# Varying a nanobody against a GyrI-like domain

The nanobody in this series covers a patch of β-strands, together with neighboring helix and loop residues, on a GyrI-like small molecule binding domain-containing protein from Micromonosporaceae.

Target sequence: MSESKHIAAVYFSASTPGALFAKAAEWCNANDGRYEIEAVQFEENIHGVAPDERYDLSLYFEPRK

Starting nanobody: EVQLVESGGGVVQPGRSLRLSCAASGFTFSDNDMSWVRQAPGKGLEWIGDIESSGTKIYNPSLKSLVTISRDDSTNTLYLQMNSLRAEDTAIYYCAKSEEPASLSGDLWGKGTLVTVSS

Co-folded model of the target and the binder:
Amino acid sequence: MSESKHIAAVYFSASTPGALFAKAAEWCNANDGRYEIEAVQFEENIHGVAPDERYDLSLYFEPRK
Amino acid sequence: EVQLVESGGGVVQPGRSLRLSCAASGFTFSDNDMSWVRQAPGKGLEWIGDIESSGTKIYNPSLKSLVTISRDDSTNTLYLQMNSLRAEDTAIYYCAKSEEPASLSGDLWGKGTLVTVSS
Repeated sequence: MSESKHIAAVYFSASTPGALFAKAAEWCNANDGRYEIEAVQFEENIHGVAPDERYDLSLYFEPRK
Repeated sequence: EVQLVESGGGVVQPGRSLRLSCAASGFTFSDNDMSWVRQAPGKGLEWIGDIESSGTKIYNPSLKSLVTISRDDSTNTLYLQMNSLRAEDTAIYYCAKSEEPASLSGDLWGKGTLVTVSS
């Protein structure tokens, strides 16, 4: 019986959406061809968080075999 | 000689926190992605997460709320911080040199350190 959910997620945080997507793009470019993105979640933290944690991005992916 | 040595395991009460360490030697730690993996009694290996040489963290989403992975390249040490531990987190915890993200495919593994969560 094999593992039925083998999904991973990489997490980014930044103070602006632009900085956030720049981090994600850098990671995706460095890992091109290694994985398939299954979902993306963007979130703005509106409660008293640190400035560099205002925006979160999660990339849910499965590594290619 | 290439080695990974885990430490910091032991018996802890539910709800407590524990920090595991993994000391690396014999290879350029700062150039390598690293992984944490665990195995509960009678169960298969469960991948916890990776930390890339860049510092980017990749987690098993089902465990993300429990753990934080970090690394210190100046001391060649990998860390696993675990919080709000439960009995189901009882396992042998292994560090590994990662060959592929989110994978159990590493070719270098430590001996493991046992964490028992028990009242």

Nothing here is measured: all structures and effects on binding are computed. Residues are numbered sequentially along each chain, without an antibody numbering scheme. Each step mutates the best design so far and is compared with it.

## Step 1: P101L

In the binder's CDR3, Pro101 only grazes target Arg34 and Pro63. With P101L the nanobody is a better predicted binder, and the mutation is kept. Leu101 rests against target Tyr35 and forms a backbone hydrogen bond to it, perhaps because removing the proline ring frees the main chain.

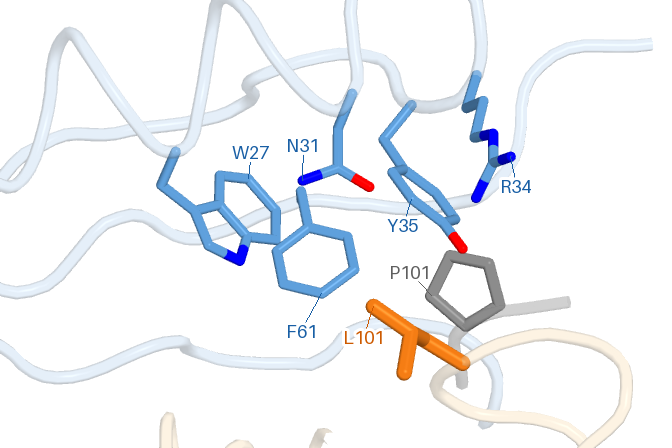
P101L, with the old side chain gray, the new one orange, and target residues including Arg34 and Tyr35 blue. Throughout, dashed lines are the polar contacts of just the one model drawn; the discussion ignores those that don't recur across predictions.

## Step 2: Y59F and A102Y

CDR2's Tyr59 pairs its backbone with target Ala9 and leans on Tyr11. Binder Ala102 meets target Pro63 and brushes His6, Ala8 and Phe61. The double mutant is a better predicted binder and is carried forward. Phe59 adds packing on target Ala9, Tyr102 covers target Phe61 and Pro63, and binder Lys64 shifts to hydrogen-bond with target Gln41 and Tyr60. Extra nonpolar contact may contribute.

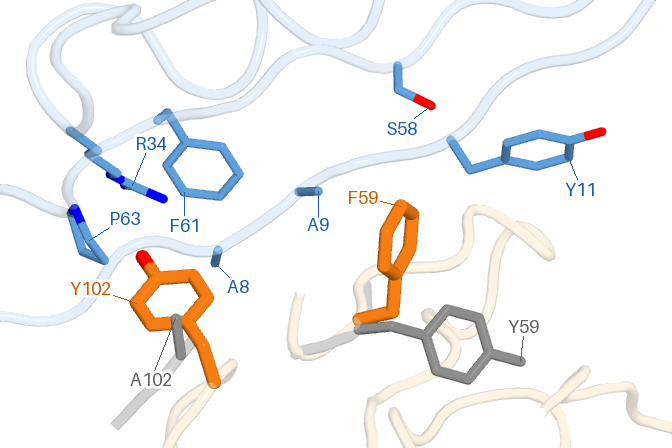
Y59F and A102Y with target Ala9, Tyr11, Phe61 and Pro63.

## Step 3: F59L

F59L replaces the ring lying against target Ala9 and Tyr11. The result is a poorer predicted binder. Leucine preserves the backbone pairing, but the Ala9 packing and binder Lys64's hydrogen bonds disappear, which may explain the decline.

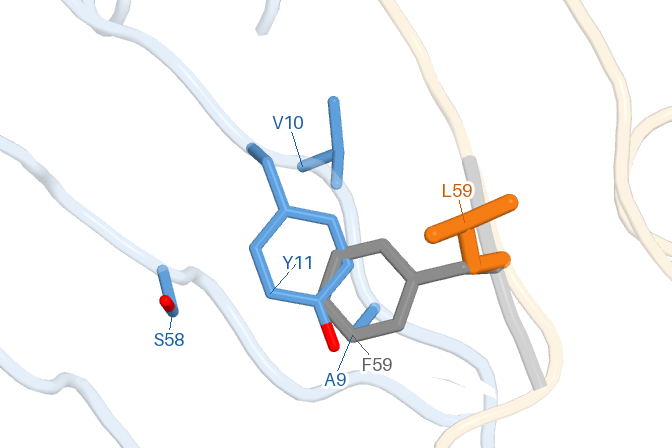
F59L beside target Ala9, Val10 and Tyr11.

## Step 4: F59Y

F59Y returns a hydroxyl to the same ring, beside target Ala9 and Tyr11. This variant is a far poorer predicted binder. Phenylalanine is thus preferred alongside binder Tyr102, though there is no reliable structure to show why.

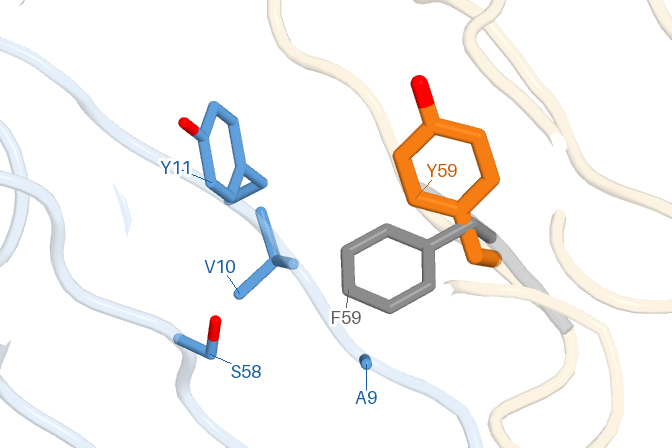
F59Y near target Ala9, Tyr11 and Ser58.

## Step 5: E52T and E100D

Binder Glu52 hydrogen-bonds to Trp27 on the target's helix, while Glu100 forms a salt bridge with target Lys65. Shortening both gives a far poorer predicted binder whose placement is uncertain. Either side chain may now fall short of its partner.

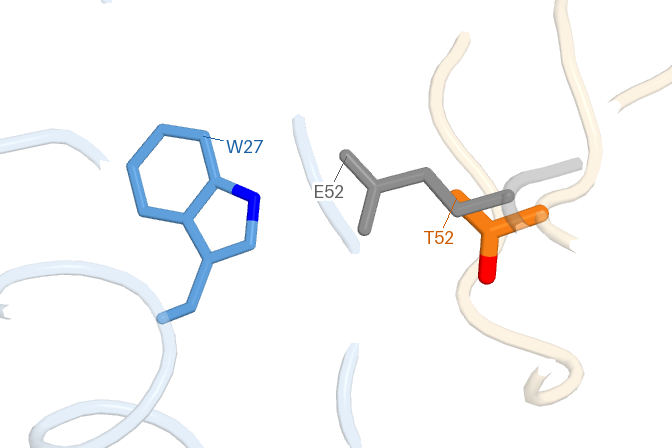
E52T beside target Trp27.

## Step 6: F59Y and E100F

These mutations alter Phe59, against target Ala9 and Tyr11, and Glu100, the partner of target Lys65. The design is a poorer predicted binder, with no dependable docking. The decline is smaller than with F59Y alone, so the charge at 100 may be dispensable.

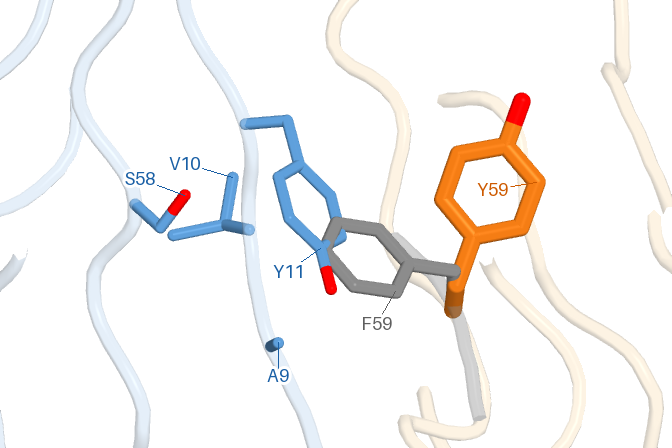
F59Y with target Ala9, Val10 and Tyr11.

## Step 7: F59L and Y102G

Two binder rings are removed: Phe59 from target Ala9 and Tyr11, and Tyr102 from target Phe61 and Pro63. What emerges is a better predicted binder, and both mutations stay. Gly102's backbone hydrogen-bonds to target His6, and binder Glu100 gains a salt bridge to target Arg34 and a hydrogen bond to Tyr35. Only Y102G separates this design from that of step 3, so it accounts for the gain, possibly by letting CDR3 settle differently.

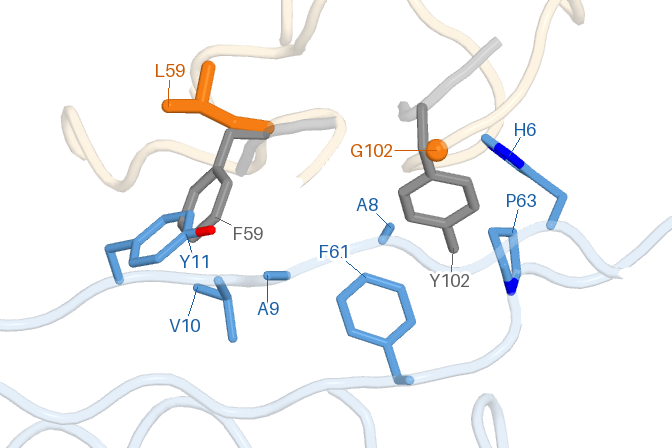
F59L and Y102G with target His6, Ala9, Tyr11 and Pro63.

## Step 8: K57P and L101I

Binder Lys57 pairs its backbone with target Tyr11, and Leu101 lies against target Tyr35. Mutating both makes a poorer predicted binder. The new residues merely skim the target, and Glu100 loses its links to target Arg34 and Tyr35. Proline lacks the amide hydrogen used in strand pairing, a plausible cause, although isoleucine may share the blame.

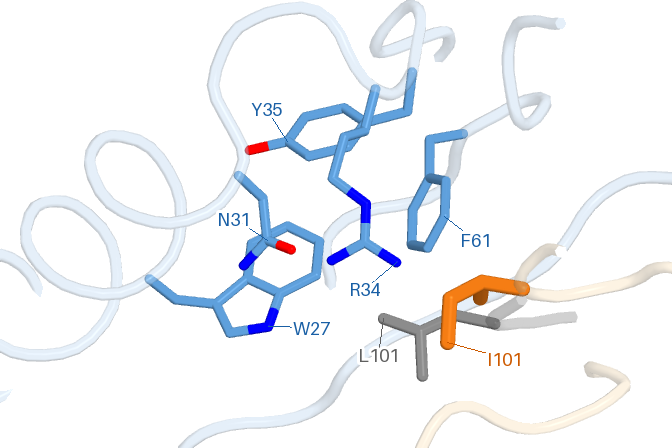
L101I near target Arg34 and Tyr35.

## Step 9: L101F

L101F puts an aromatic ring where leucine meets target Tyr35. The variant is about as good a predicted binder, so leucine stays. Phe101 reaches target Trp27, Asn31, Arg34, Phe61 and Pro63, but binder Glu100 loses contact with target Tyr35 and Arg64, perhaps canceling the benefit.

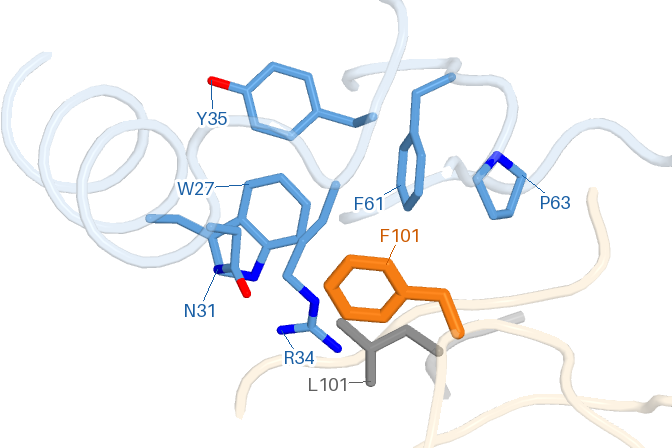
L101F among target Trp27, Asn31, Arg34 and Phe61.

## Step 10: I58L and L101V

Binder Ile58 sits on the target's strand residues Val10 and Phe61, and Leu101 on target Tyr35. Together the mutations yield a far poorer predicted binder that cannot be placed reliably. Both preserve hydrophobicity, suggesting that shape matters at one or both sites.

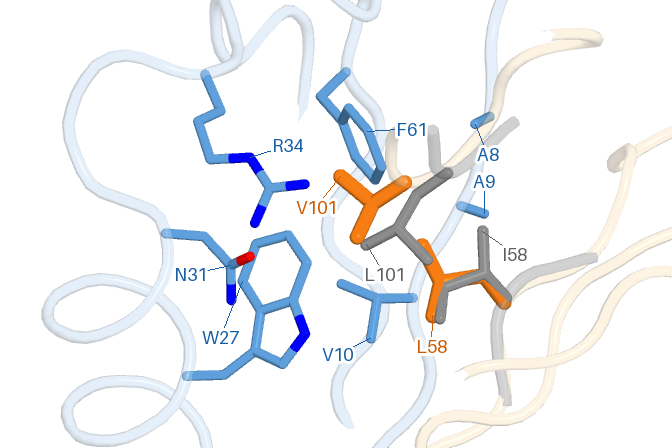
I58L and L101V with target Val10, Trp27 and Phe61.

## Step 11: G102W and S103W

Binder Gly102 bonds through its backbone to target His6, whereas Ser103 has no lasting contact. With two tryptophans, the nanobody is a far poorer predicted binder. Trp102 spreads over target His6, Ala8, Tyr35, Phe61 and Pro63, and Trp103 also meets Pro63. The His6 hydrogen bond is gone, however, so the bulk may displace the loop.

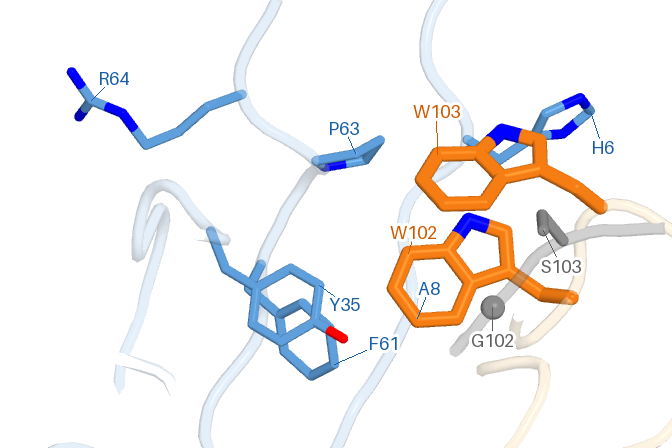
G102W and S103W with target His6, Phe61 and Pro63.

## Step 12: L59Y and G102L

Binder Leu59 pairs with target Ala9 and touches Tyr11, while Gly102 bonds to target His6. Enlarging both produces a far poorer predicted binder with no trustworthy structure. Crowding at 102 is one possible cause.

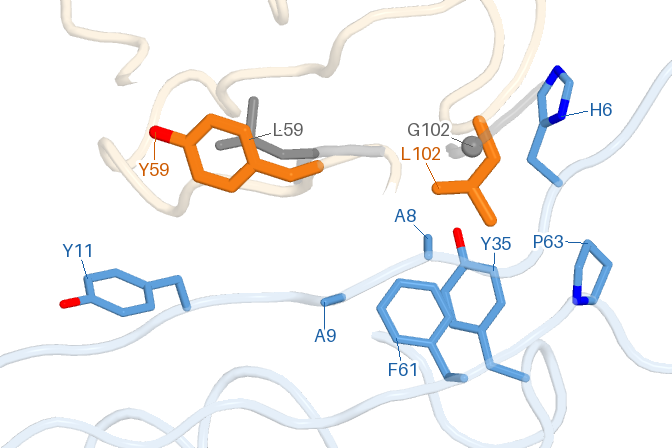
L59Y and G102L near target His6, Ala9 and Tyr11.

## Step 13: L101Y

L101Y exchanges the leucine on target Tyr35 for a hydroxyl-bearing ring. The mutant is a far poorer predicted binder. Tyr101 contacts target Trp27, Arg34 and Phe61 and hydrogen-bonds to Asn31, but binder Glu100 lets go of target Arg34, Tyr35 and Arg64. Since phenylalanine is tolerated, the hydroxyl seems costly to accommodate.

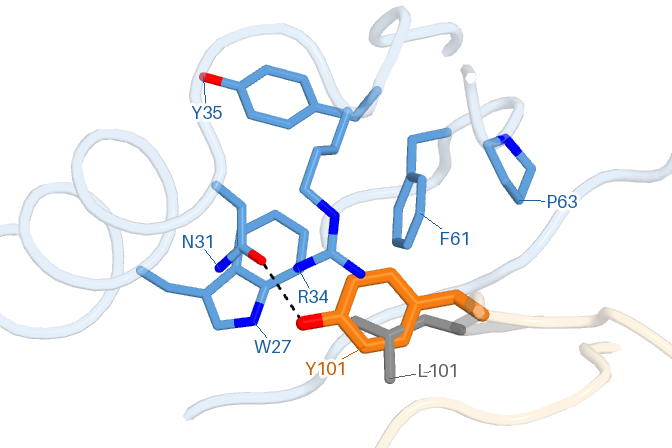
L101Y among target Trp27, Asn31 and Arg34.

## Step 14: L59Y

Leu59, beside target Ala9 and Tyr11, now changes alone. The design is neither a better nor a poorer predicted binder, and leucine remains. Tyrosine keeps the same contacts. This points to G102L as the liability in step 12 and, set against step 4, suggests that tyrosine's effect depends on binder residue 102.

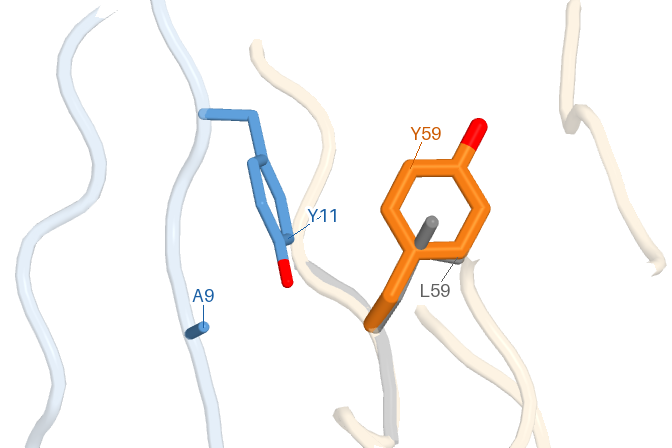
L59Y beside target Ala9 and Tyr11.

## Step 15: I58M and E100Y

Binder Ile58 covers target Val10 and Phe61, and Glu100 engages target Arg34, Tyr35 and Arg64. Replacing them gives a far poorer predicted binder of uncertain orientation. Disturbed packing, lost polar bonds or both could be responsible.

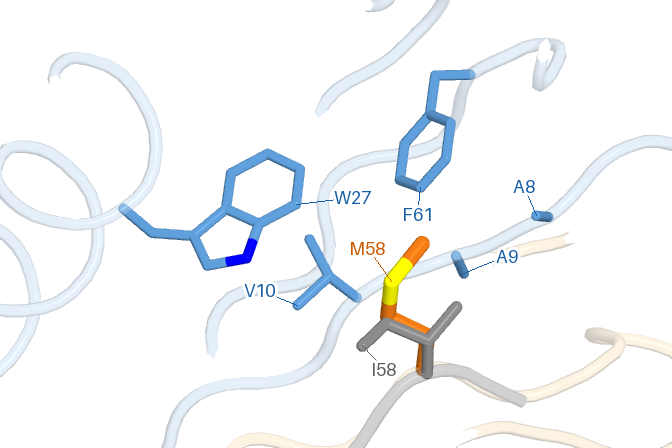
I58M near target Val10, Trp27 and Phe61.

## Step 16: K57I

K57I changes the residue whose backbone pairs with target Tyr11. The outcome is a poorer predicted binder. The pairing survives, so the contacts offer no explanation.

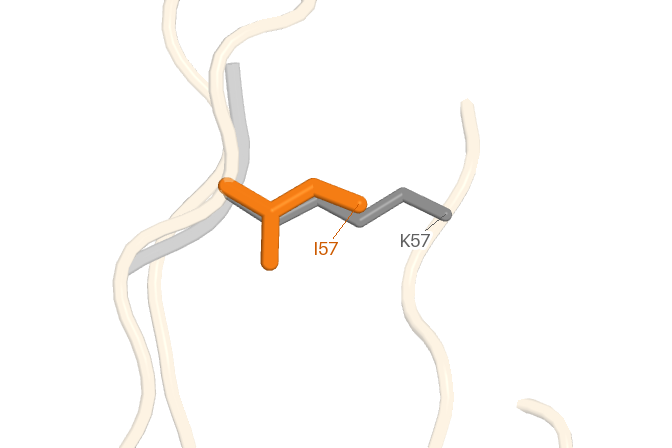
K57I, with no target residue close enough to draw.

## Step 17: D33M and G102A

Asp33 in CDR1 makes no persistent contact, and Gly102 bonds to target His6. This pair of mutations makes a far better predicted binder and is kept. Ala102 retains the His6 bond and rests on target Pro63. Binder Leu101 gains packing on target Arg34 and Phe61, and Glu99 a backbone hydrogen bond to that arginine, while Glu100 releases target Arg34, Tyr35 and Arg64. A methyl group may suit the space at 102, but Met33, though without steady target contact, could help indirectly.

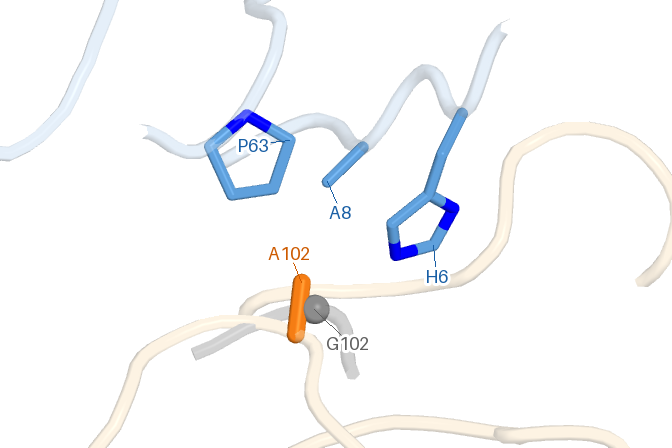
G102A with target His6, Ala8 and Pro63.

## What this target wants from a binder

The best design overall comes from step 17 and is a far better predicted binder than the start, with a confidently modeled interface. Its net mutations are D33M, Y59L and P101L.

Final nanobody: EVQLVESGGGVVQPGRSLRLSCAASGFTFSDNMMSWVRQAPGKGLEWIGDIESSGTKILNPSLKSLVTISRDDSTNTLYLQMNSLRAEDTAIYYCAKSEELASLSGDLWGKGTLVTVSS

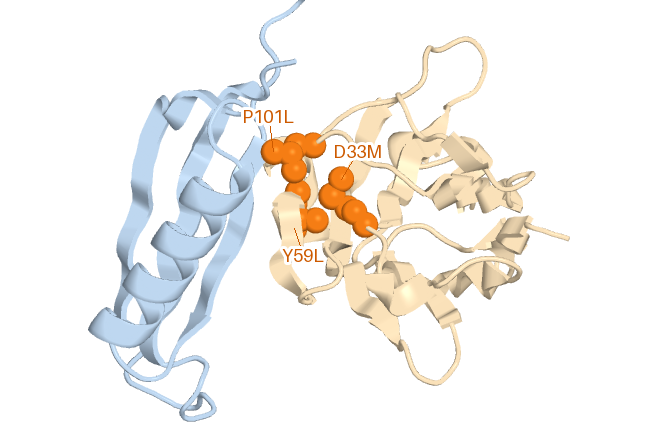
The final complex, with the target pale blue, the binder pale orange and side chains that differ from the start as orange spheres.

The predictions favor a CDR2 that pairs with the target's strand, through the backbones of Lys57 and Leu59 against target Tyr11 and Ala9. Between them, Ile58 covers target Val10 and Phe61, while Glu52 hydrogen-bonds to target Trp27. Framework residues Trp47, Pro61 and Lys64 add packing. The preferred side chain at 59 depends on context: phenylalanine with Tyr102, but leucine or tyrosine equally with Gly102.

In CDR3, the predictions favor leucine or phenylalanine at 101 and a small residue at 102 whose backbone reaches target His6, with Ala102 alongside Met33 faring best. They disfavor Tyr101, Ile57, and exchanging Gly102 for leucine or adding tryptophans at 102 and 103. Variants altering Glu52 or Ile58, or introducing Pro57, also fare poorly, although each carries a second mutation.